The target was DNA polymerase I from Pseudomonadota, possibly a single domain of it.

Target sequence: MARLLAIDGLNIVRRVYEASPEPDSDLKAEIALRHALSSFRTLINDHEPTHILPAFDFGGPTWRHALYAGYREGRQPMPQVLRDALPGFYATLASFGMHVVSIPEVEADDVIGTAVMRWLHEGRGAAVIATTDKDLHGLIAHGALVWDHFKGVWHDHAWVEKKFGVPPELLPDLLALMGDVTDSIPGVSKIGLKTGAKLLRAYGNIDAVMAGAGILPGALGESLRKEREILYLSRKLVELKTDVTLGVTWNKLAWEK

Starting nanobody, numbered sequentially: DVQLVESGGGLVNPGGSLRLSCAASGRTSGIHFMGWFRQAPGKEREFVVAISVNRVILDAVSLEGRFTISRDNAKNTVYLQINSLRPEDTAVYYCASWTIKLGPPPGDAELILYWGQGTLVTVSS

Predicted structure:
């Protein structure tokens, strides 16, 4: 049985880099990338994949920026020393048989979403996603397995329900309602995690929530009635693309022990 | 296509309790919520509480738990228990039901709201 290991590359690299309080420097970047390589090797040892997809953001504007100019507007840019070191890191991964996939105008999340959905649809075997990014957890609804490398735990259906108050199939709707300050995704005013989850459990999806908004009192009801366009924009922003042209075959991603 | 019949209103003393009922009939399979509104003399109708088919409760914050809704799915009936009644709770209480018709996603949905005739609750001063 084949096993795909999809690695959210910058989720690991940036976490390791930012764990040190030291100022940005070439040495800090070198140390962080050495630790990231060790993390990649540990993931391979722990999950014993037959295929590996190390996905990294290409950089620059994506389809999300074209849809909403404010997307990630408040986000701190990657330190230049780290960005400059990545091509060498990609070459190092390639020398160990790990071939980075990085596609212009899409995010690593879209690369992972495309590959994982295709892998599962073709019935090839298990798909493991190494990430802590909540945006990828909706794929659990389609049979993906999510591994938190840093805590050494699986994020399964029960974990998602405990953390977010909704099952994985409703997670994109929840993220659209509550928005995301880090990515500057607007969401709906006055709706956070608790309120968004309650609405989704009550109504079943965002279309039903918005149809029912007319009877809700107070600031919550007013926000829902006024912010329909913003909600559906936010929903598009949180959606993963699953139709990206990856430019690689499964044989290219095959892992030789 | 949904008919709602309320019962249980009446005159009560301050601090007392009252239980309202609302039975739904007709095309009840499409109901997402049943709940209660009230209208005091000279005031606008206001939302009180609602309960979904999955028993998720939406309530007005200002009522601070004095109003308890429950649902009997076999009878398509909801109950409103009103405790610690105050003169300001005097109103006509209306049962309502929400049918949500979903069209193609995204964004194609319609709310259809059905009303009962109302039942008067009077809390003596």
């Amino acid at each position: 049985m084949a096993r795909l290991l999809a690695i959210d590359g910058l989720n690991i690299v940036r976490r390791v880099y930012e764990a040190s309080p030291e100022p940005d420097s070439d040495l800090k970047a070198e140390i962080a990338l050495r630790h990231a390589l060790s993390s990649f090797r540990t993931l391979i040892n722990d999950h014993e994949p037959t295929h590996i997809l190390p996905a990294f953001d290409f950089g620059g504007p994506t389809w999300r920026h074209a849809l909403y100019a404010g997307y990630r507007e408040g986000r701190q840019p990657m330190p230049q020393v780290l960005r400059d070191a990545l091509p060498g890191f990609y070459a190092t991964l390639a020398s160990f048989g790990m071939h980075v996939v990085s596609i212009p105008e899409v995010e690593a999340d879209d690369v992972i979403g495309t590959a994982v959905m295709r892998w599962l649809h073709e019935g090839r075997g298990a798909a493991v996603i190494a990430t802590t990014d909540k945006d990828l957890h909706g794929l659990i609804a389609h049979g993906a397995l999510v591994w938190d490398h840093f805590k050494g735990v699986w994020h399964d259906h029960a974990w998602v329900e405990k953390k977010f108050g909704v099952p994985p199939e409703l997670l994109p709707d929840l993220l659209a309602l509550m928005g995301d300050v880090t990515d500057s995704i607007p969401g709906v005013s006055k709706i956070g995690l608790k309120t968004g989850a309650k609405l989704l459990r009550a109504y079943g999806n965002i279309d039903a929530v918005m149809a029912g908004a007319g009877i809700l009192p107070g600031a919550l009801g007013e926000s829902l009635r006024k912010e329909r366009e913003i909600l559906y924009l936010s929903r598009k922003l949180v959606e993963l693309k699953t139709d990206v042209t990856l430019g690689v075959t499964w044989n290219k991603l095959a892992w030789e022990k | 296509d949904v008919q709602l019949v309320e019962s249980g209103g009446g005159l009560v003393n301050p601090g007392g309790s009252l239980r309202l009922s609302c039975a739904a009939s007709g095309r009840t399979s499409g109901i997402h919520f049943m709940g209660w509104f009230r209208q005091a003399p000279g005031k606008e109708r206001e939302f009180v509480v609602a309960i979904s088919v999955n028993r998720v409760i939406l309530d007005a914050v200002s009522l601070e738990g004095r109003f308890t809704i429950s649902r009997d799915n076999a009878k398509n009936t909801v109950y409103l228990q009103i405790n610690s009644l105050r003169p300001e709770d005097t109103a006509v209480y209306y049962c309502a039901s929400w049918t949500i018709k979903l069209g193609p996603p995204p964004g194609d949905a319609e709310l259809i709201l059905y009303w009962g005739q109302g039942t008067l609750v009077t809390v003596s001063s």

All structures and binding outcomes here were predicted from computed models, and none was measured.

The first variant combined Val56Gly in the nanobody's CDR2 with Leu102Ile and Gly107Leu in CDR3. Val56 had rested on target Lys198, Arg201 and Ala202, and Leu102 on target Ala208, while the Gly107 backbone hydrogen-bonded to target Asp207 and Arg228. Predicted affinity fell sharply, and the starting design remained the incumbent. The variant could not be placed reliably. Stripping the valine side chain or crowding the glycine's hydrogen bonds could each have been responsible.

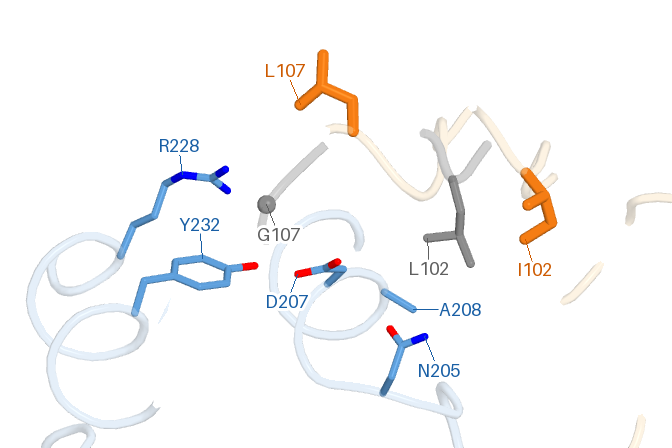
Leu102Ile and Gly107Leu overlaid on the earlier pose, with old side chains gray, new ones orange, and target Asn205, Asp207, Ala208, Arg228 and Tyr232 blue. Each close-up shows one of several predicted models, with close polar atoms joined by dashes; some don't hold up in repeat predictions, and the text doesn't count them.

Next came Phe33Leu in CDR1, Ile57Thr in CDR2 and Leu111Met in CDR3. Phe33 had packed against target Ala202 and Tyr203, the Ile57 backbone had hydrogen-bonded to target Lys198, and Leu111 had grazed target Ala211, Gly212 and Ile215. Modelled recognition was far poorer than in the incumbent. No dependable pose emerged, so contacts offered no explanation.

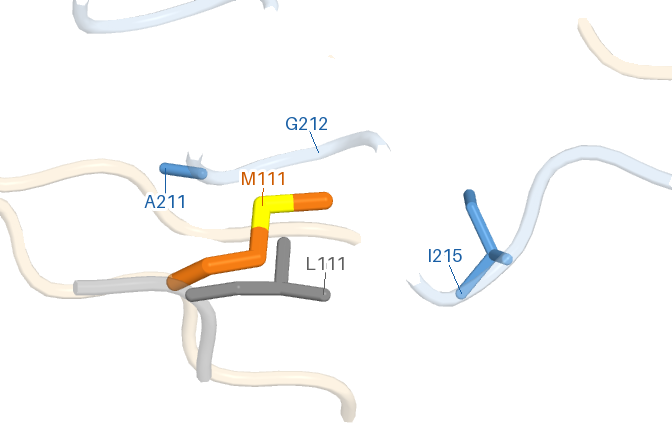
Leu111Met overlaid on the earlier pose, beside target Ala211, Gly212 and Ile215.

His32Asn and Lys101Ile changed a CDR1 residue that brushed target Tyr203 and a CDR3 residue with no steady partner. The variant showed reduced predicted binding. Its placement was uncertain, and the sparse original contacts did not account for the loss.

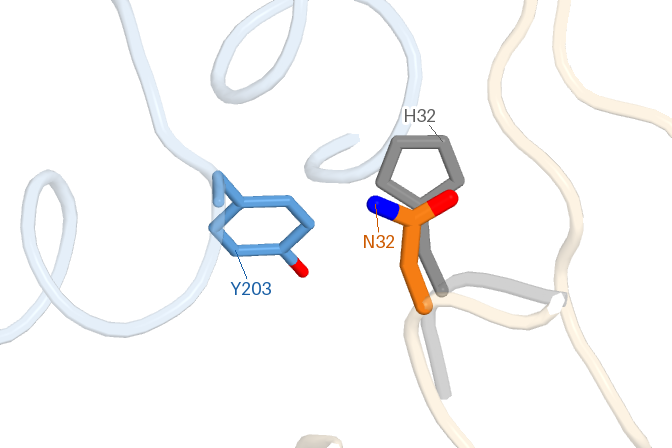
His32Asn beside target Tyr203.

His32Tyr and Asn54Tyr put larger rings where the histidine had brushed target Tyr203 and the CDR2 asparagine had just reached target Arg201. Against the incumbent, the pair likely lost on binding by a wide margin. The models settled on no pose, perhaps because one or both sites lacked room for tyrosine.

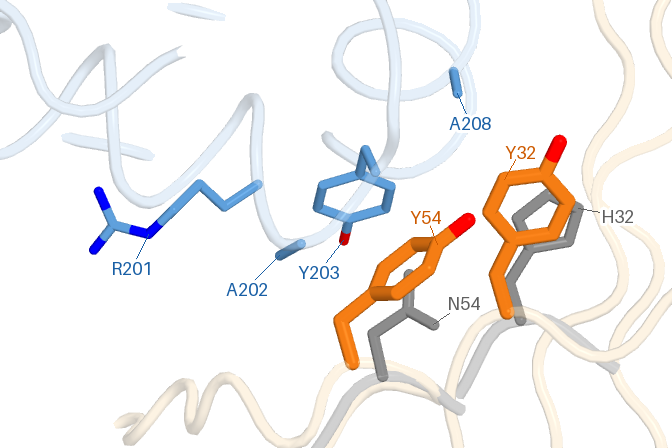
His32Tyr and Asn54Tyr with target Arg201, Ala202, Tyr203 and Ala208.

Leu111Phe and Leu113Phe enlarged two CDR3 leucines around target Ile215, which the former had skimmed and the latter had leaned on. Predicted affinity dropped steeply, and no trustworthy complex formed. Both sites stayed hydrophobic, suggesting that the size or shape of the rings mattered.

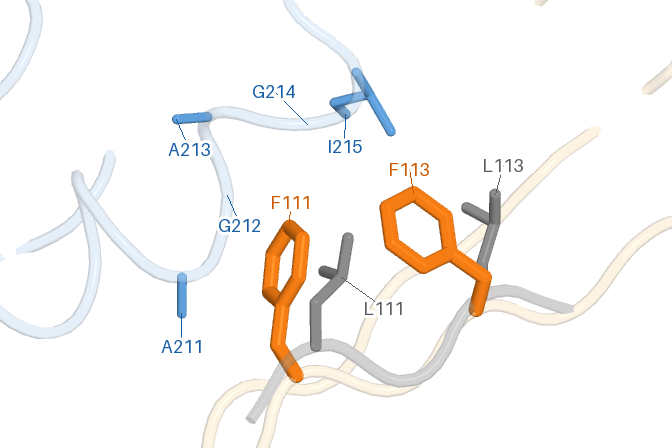
Leu111Phe and Leu113Phe overlaid on the earlier pose, along target Ala211 through Ile215.

Ile100Leu, Leu102Phe and Pro106Leu all lay in CDR3. Ile100 had sat against target Tyr203 and Ala208, Leu102 against the same alanine, and Pro106 against target Tyr232. Computed recognition was much poorer than in the incumbent, with no reliable placement. Altered packing over the alanine or loss of proline's restraint on the loop may have contributed.

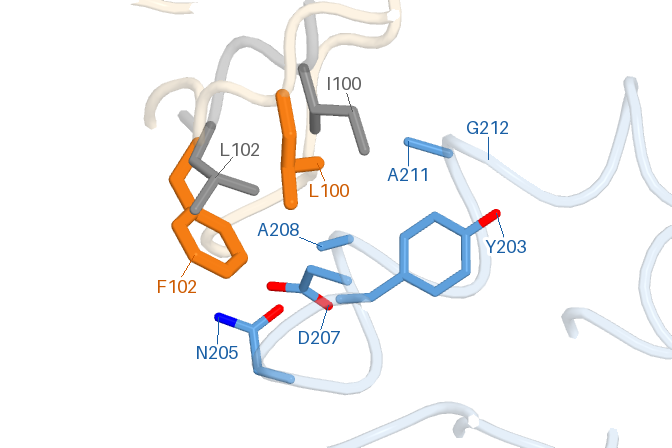
Ile100Leu and Leu102Phe overlaid on the earlier pose, near target Tyr203, Asn205, Asp207 and Ala208.

Another CDR3 variant carried Trp98Ile, Asp108Thr and Leu111Met. Trp98 had packed against target Ile215, while Asp108 had lightly touched target Asp207 and Leu111 had grazed target Ala211, Gly212 and Ile215. It showed improved predicted binding and became the incumbent. Ile98 kept the contact with target Ile215, Met111 settled onto target Gly212 and Ile215, and Thr108 brushed target Arg228. Elsewhere in the nanobody, framework Phe37 gained contact with target Ile215 and Leu58 with target Ala202, although Pro106 lost its packing against target Tyr232. A smaller residue at 98 and a flexible methionine may have allowed a closer fit, and removing Asp108 may have eased repulsion from target Asp207. No single change could be credited.

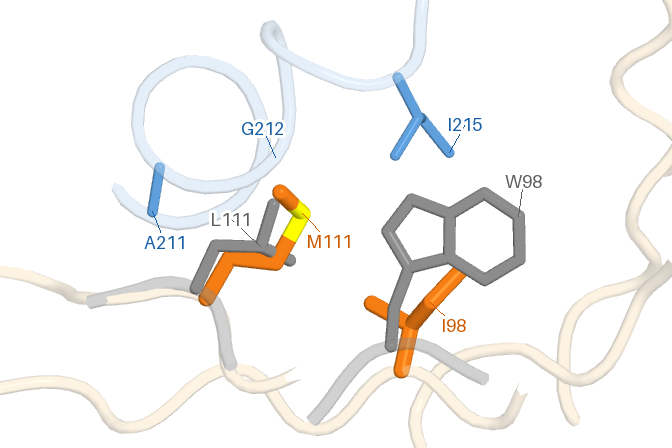
Leu111Met and Trp98Ile with target Ala211, Gly212 and Ile215.

On that background, Val56Pro and Thr108Ile replaced the valine lying against target Lys198, Arg201 and Ala202 and the threonine near target Arg228. The pair likely lost heavily to the incumbent on binding, and its pose was unresolved. Proline may have distorted CDR2 beside the backbone hydrogen bond of Ile57, or isoleucine may have suited its charged surroundings poorly.

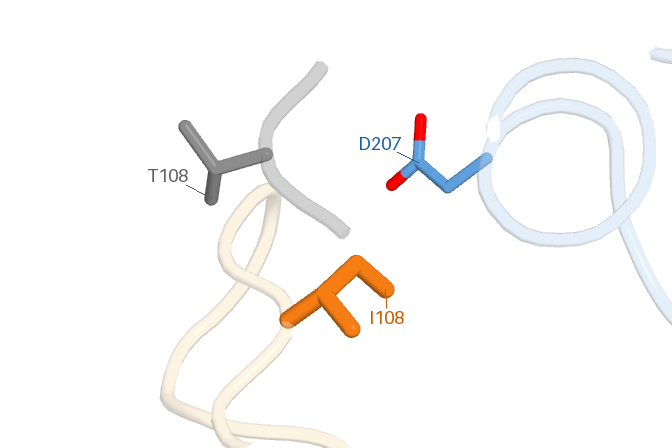
Thr108Ile overlaid on the earlier pose, beside target Asp207.

Phe33Ile, Ser52Tyr and Val56Arg changed residues that all touched target Ala202, with Phe33 also meeting target Tyr203 and Val56 meeting target Lys198 and Arg201. Predicted affinity went far down, leaving no credible pose. Tyrosine may have overfilled the serine's space, and arginine may have been repelled by the target's two basic residues.

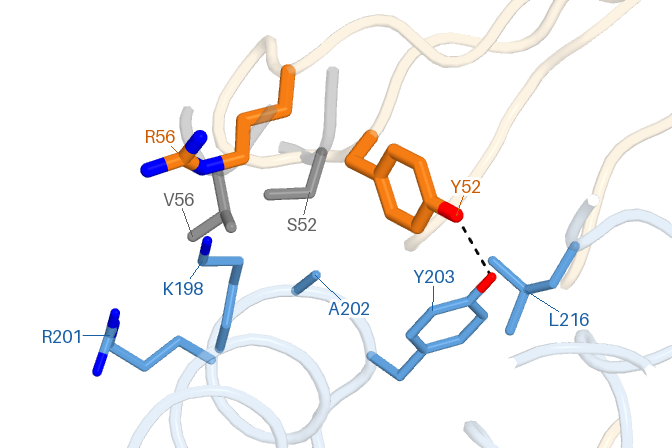
Ser52Tyr and Val56Arg with target Lys198, Arg201, Ala202, Tyr203 and Leu216.

Leu58Ile and Met111His altered the CDR2 leucine resting on target Ala202 and Tyr203 and the methionine covering target Gly212 and Ile215. Modelled recognition was far weaker than in the incumbent, and the new contacts could not be established. Polar histidine was plausibly a poor match for a nonpolar patch, and isoleucine's branching nearer the backbone may have spoiled the fit at 58.

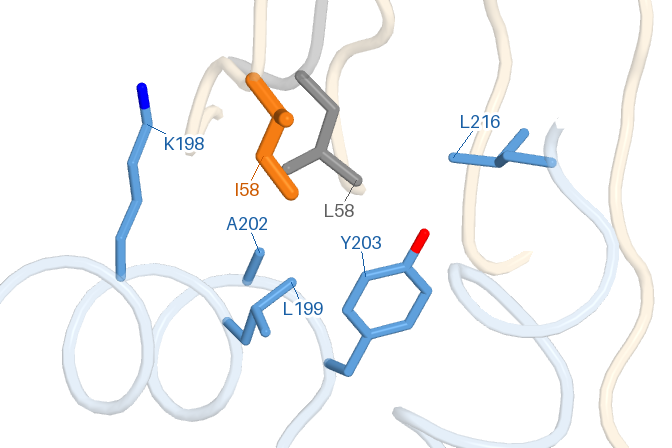
Leu58Ile among target Lys198, Leu199, Ala202, Tyr203 and Leu216.

Phe33Leu and Ile57Thr were then applied to the incumbent, in which Phe33 still lay against target Ala202 and Tyr203 and the Ile57 backbone still bonded to target Lys198. The variant showed stronger predicted binding, and both changes were carried forward. Leu33 packed against target Tyr203 alone and Thr57 kept the backbone bond, so the contacts did not explain the gain. The same pair had fared very badly alongside Leu111Met in the second variant, which differed from this one only in retaining Trp98 and Asp108. The effect of those three changes evidently depended on one or both of these CDR3 positions.

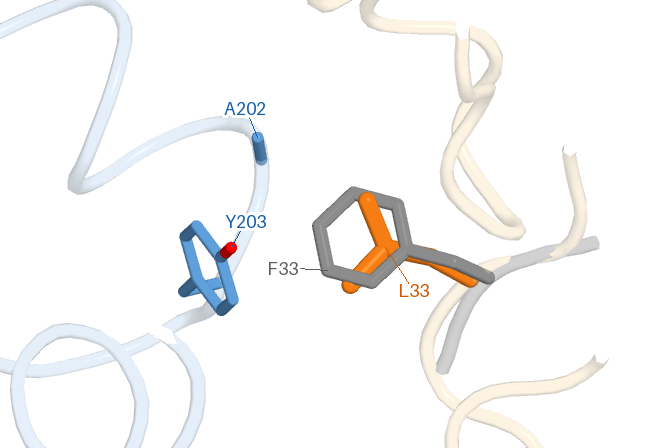
Phe33Leu with target Ala202 and Tyr203.

Val53Arg and Glu110Lys added positive charge at a CDR2 site without a steady partner and a CDR3 site that skimmed target Ala211. The pair likely came close to a tie on binding, and the incumbent stayed. Arg53 found no lasting contact and Lys110 skimmed the same alanine, consistent with both positions being peripheral.

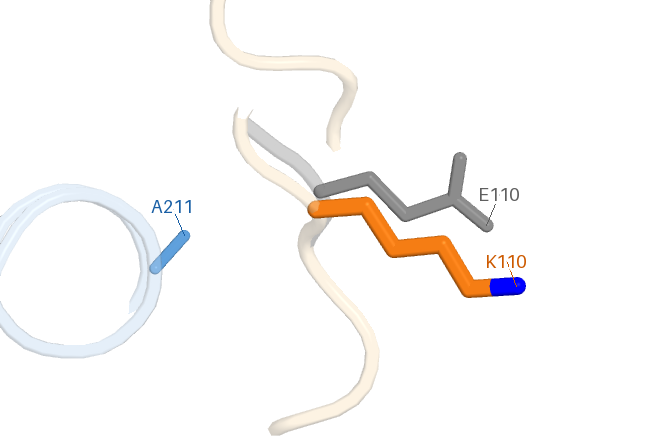
Glu110Lys beside target Ala211.

His32Asn was next paired with Arg55Glu in CDR2. His32 had brushed target Tyr203, and Arg55 had made no persistent contact. Predicted affinity stayed about the same, and neither change was kept. Asn32 still brushed the tyrosine and Glu55 remained unengaged. Nanobody Ile100 traded target Tyr203 for Ala211, while Leu102 lost its packing against target Ala208. This tolerance of Asn32 cast suspicion on Lys101Ile for the earlier loss, though the backgrounds differed.

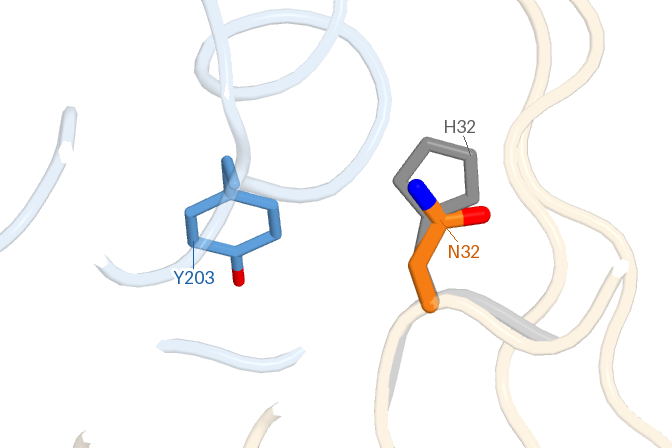
His32Asn next to target Tyr203.

Gly107His and Met111Phe replaced the glycine whose backbone bonded to target Asp207 and Arg228 and the methionine over target Gly212 and Ile215. Expected recognition was much poorer than in the incumbent, with no convincing pose. Both a side chain at 107 and phenylalanine at 111 had featured in earlier large losses, which suggested crowding, but neither was tested alone.

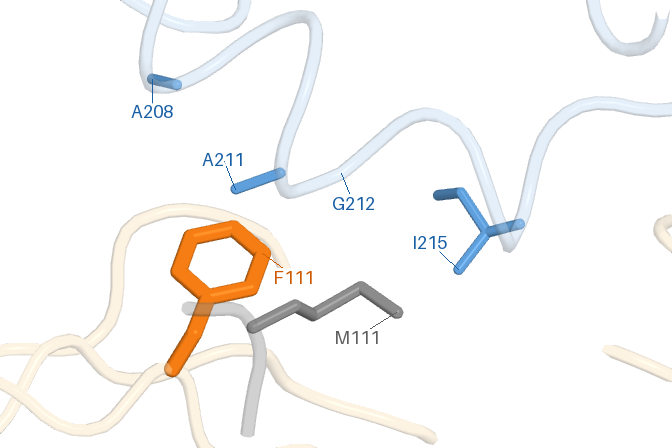
Met111Phe overlaid on the earlier pose, with target Ala208, Ala211, Gly212 and Ile215.

Ser52Met, Asn54Asp and Ile100Phe were tried together. Ser52 had sat against target Ala202, Asn54 had hydrogen-bonded to the backbone of target Arg201, and Ile100 had bridged target Tyr203 and Ala208. Against the incumbent, the variant likely lost badly on binding, and it could not be positioned with confidence. The larger side chains may not have fitted, and aspartate would lack asparagine's ability to donate a hydrogen bond.

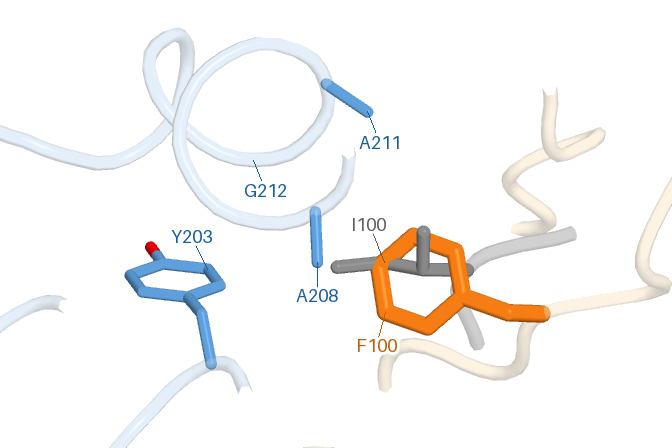
Ile100Phe overlaid on the earlier pose, with target Tyr203, Ala208, Ala211 and Gly212.

The best design overall carried Phe33Leu, Ile57Thr, Trp98Ile, Asp108Thr and Leu111Met. Its predicted binding was far better than that of the starting nanobody, and its interface was modelled with moderate confidence.

Final sequence: DVQLVESGGGLVNPGGSLRLSCAASGRTSGIHLMGWFRQAPGKEREFVVAISVNRVTLDAVSLEGRFTISRDNAKNTVYLQINSLRPEDTAVYYCASITIKLGPPPGTAEMILYWGQGTLVTVSS

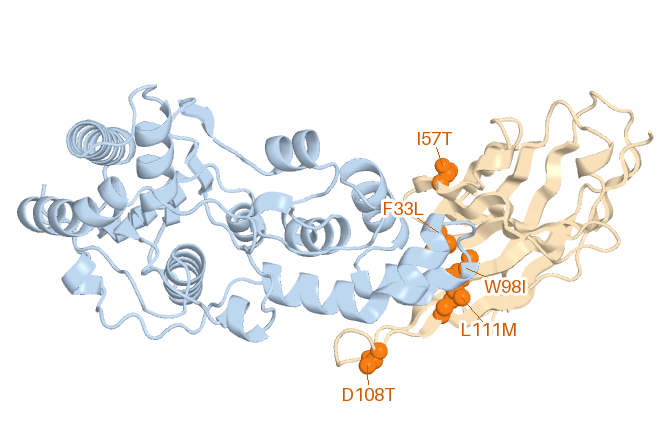
The whole final complex, with the target pale blue, the nanobody pale orange and side chains that differ from the start as orange spheres.

The predictions favored medium-sized aliphatic side chains over target Ala202, Tyr203 and Ala208, supplied by nanobody Leu33, Val56, Leu58, Ile100 and Leu102, with a small Ser52 alongside. Around target Gly212, Ile215 and Pro217, they favored flexible Met111 and framework Phe37 and Phe47, in a background containing Ile98 and Thr108. The polar anchors ran from the Thr57 backbone to target Lys198, from Asn54 to the backbone of target Arg201, and from the Gly107 backbone to target Asp207 and Arg228.

Nanobody positions 53, 55 and 110 tolerated charge changes without predicted gain. The models disfavored variants with new aromatic rings in the contacting loops, a side chain at 107, or glycine, proline or arginine at 56. Those cautions all came from combined changes, and a combination disfavored in one background could be favored in another.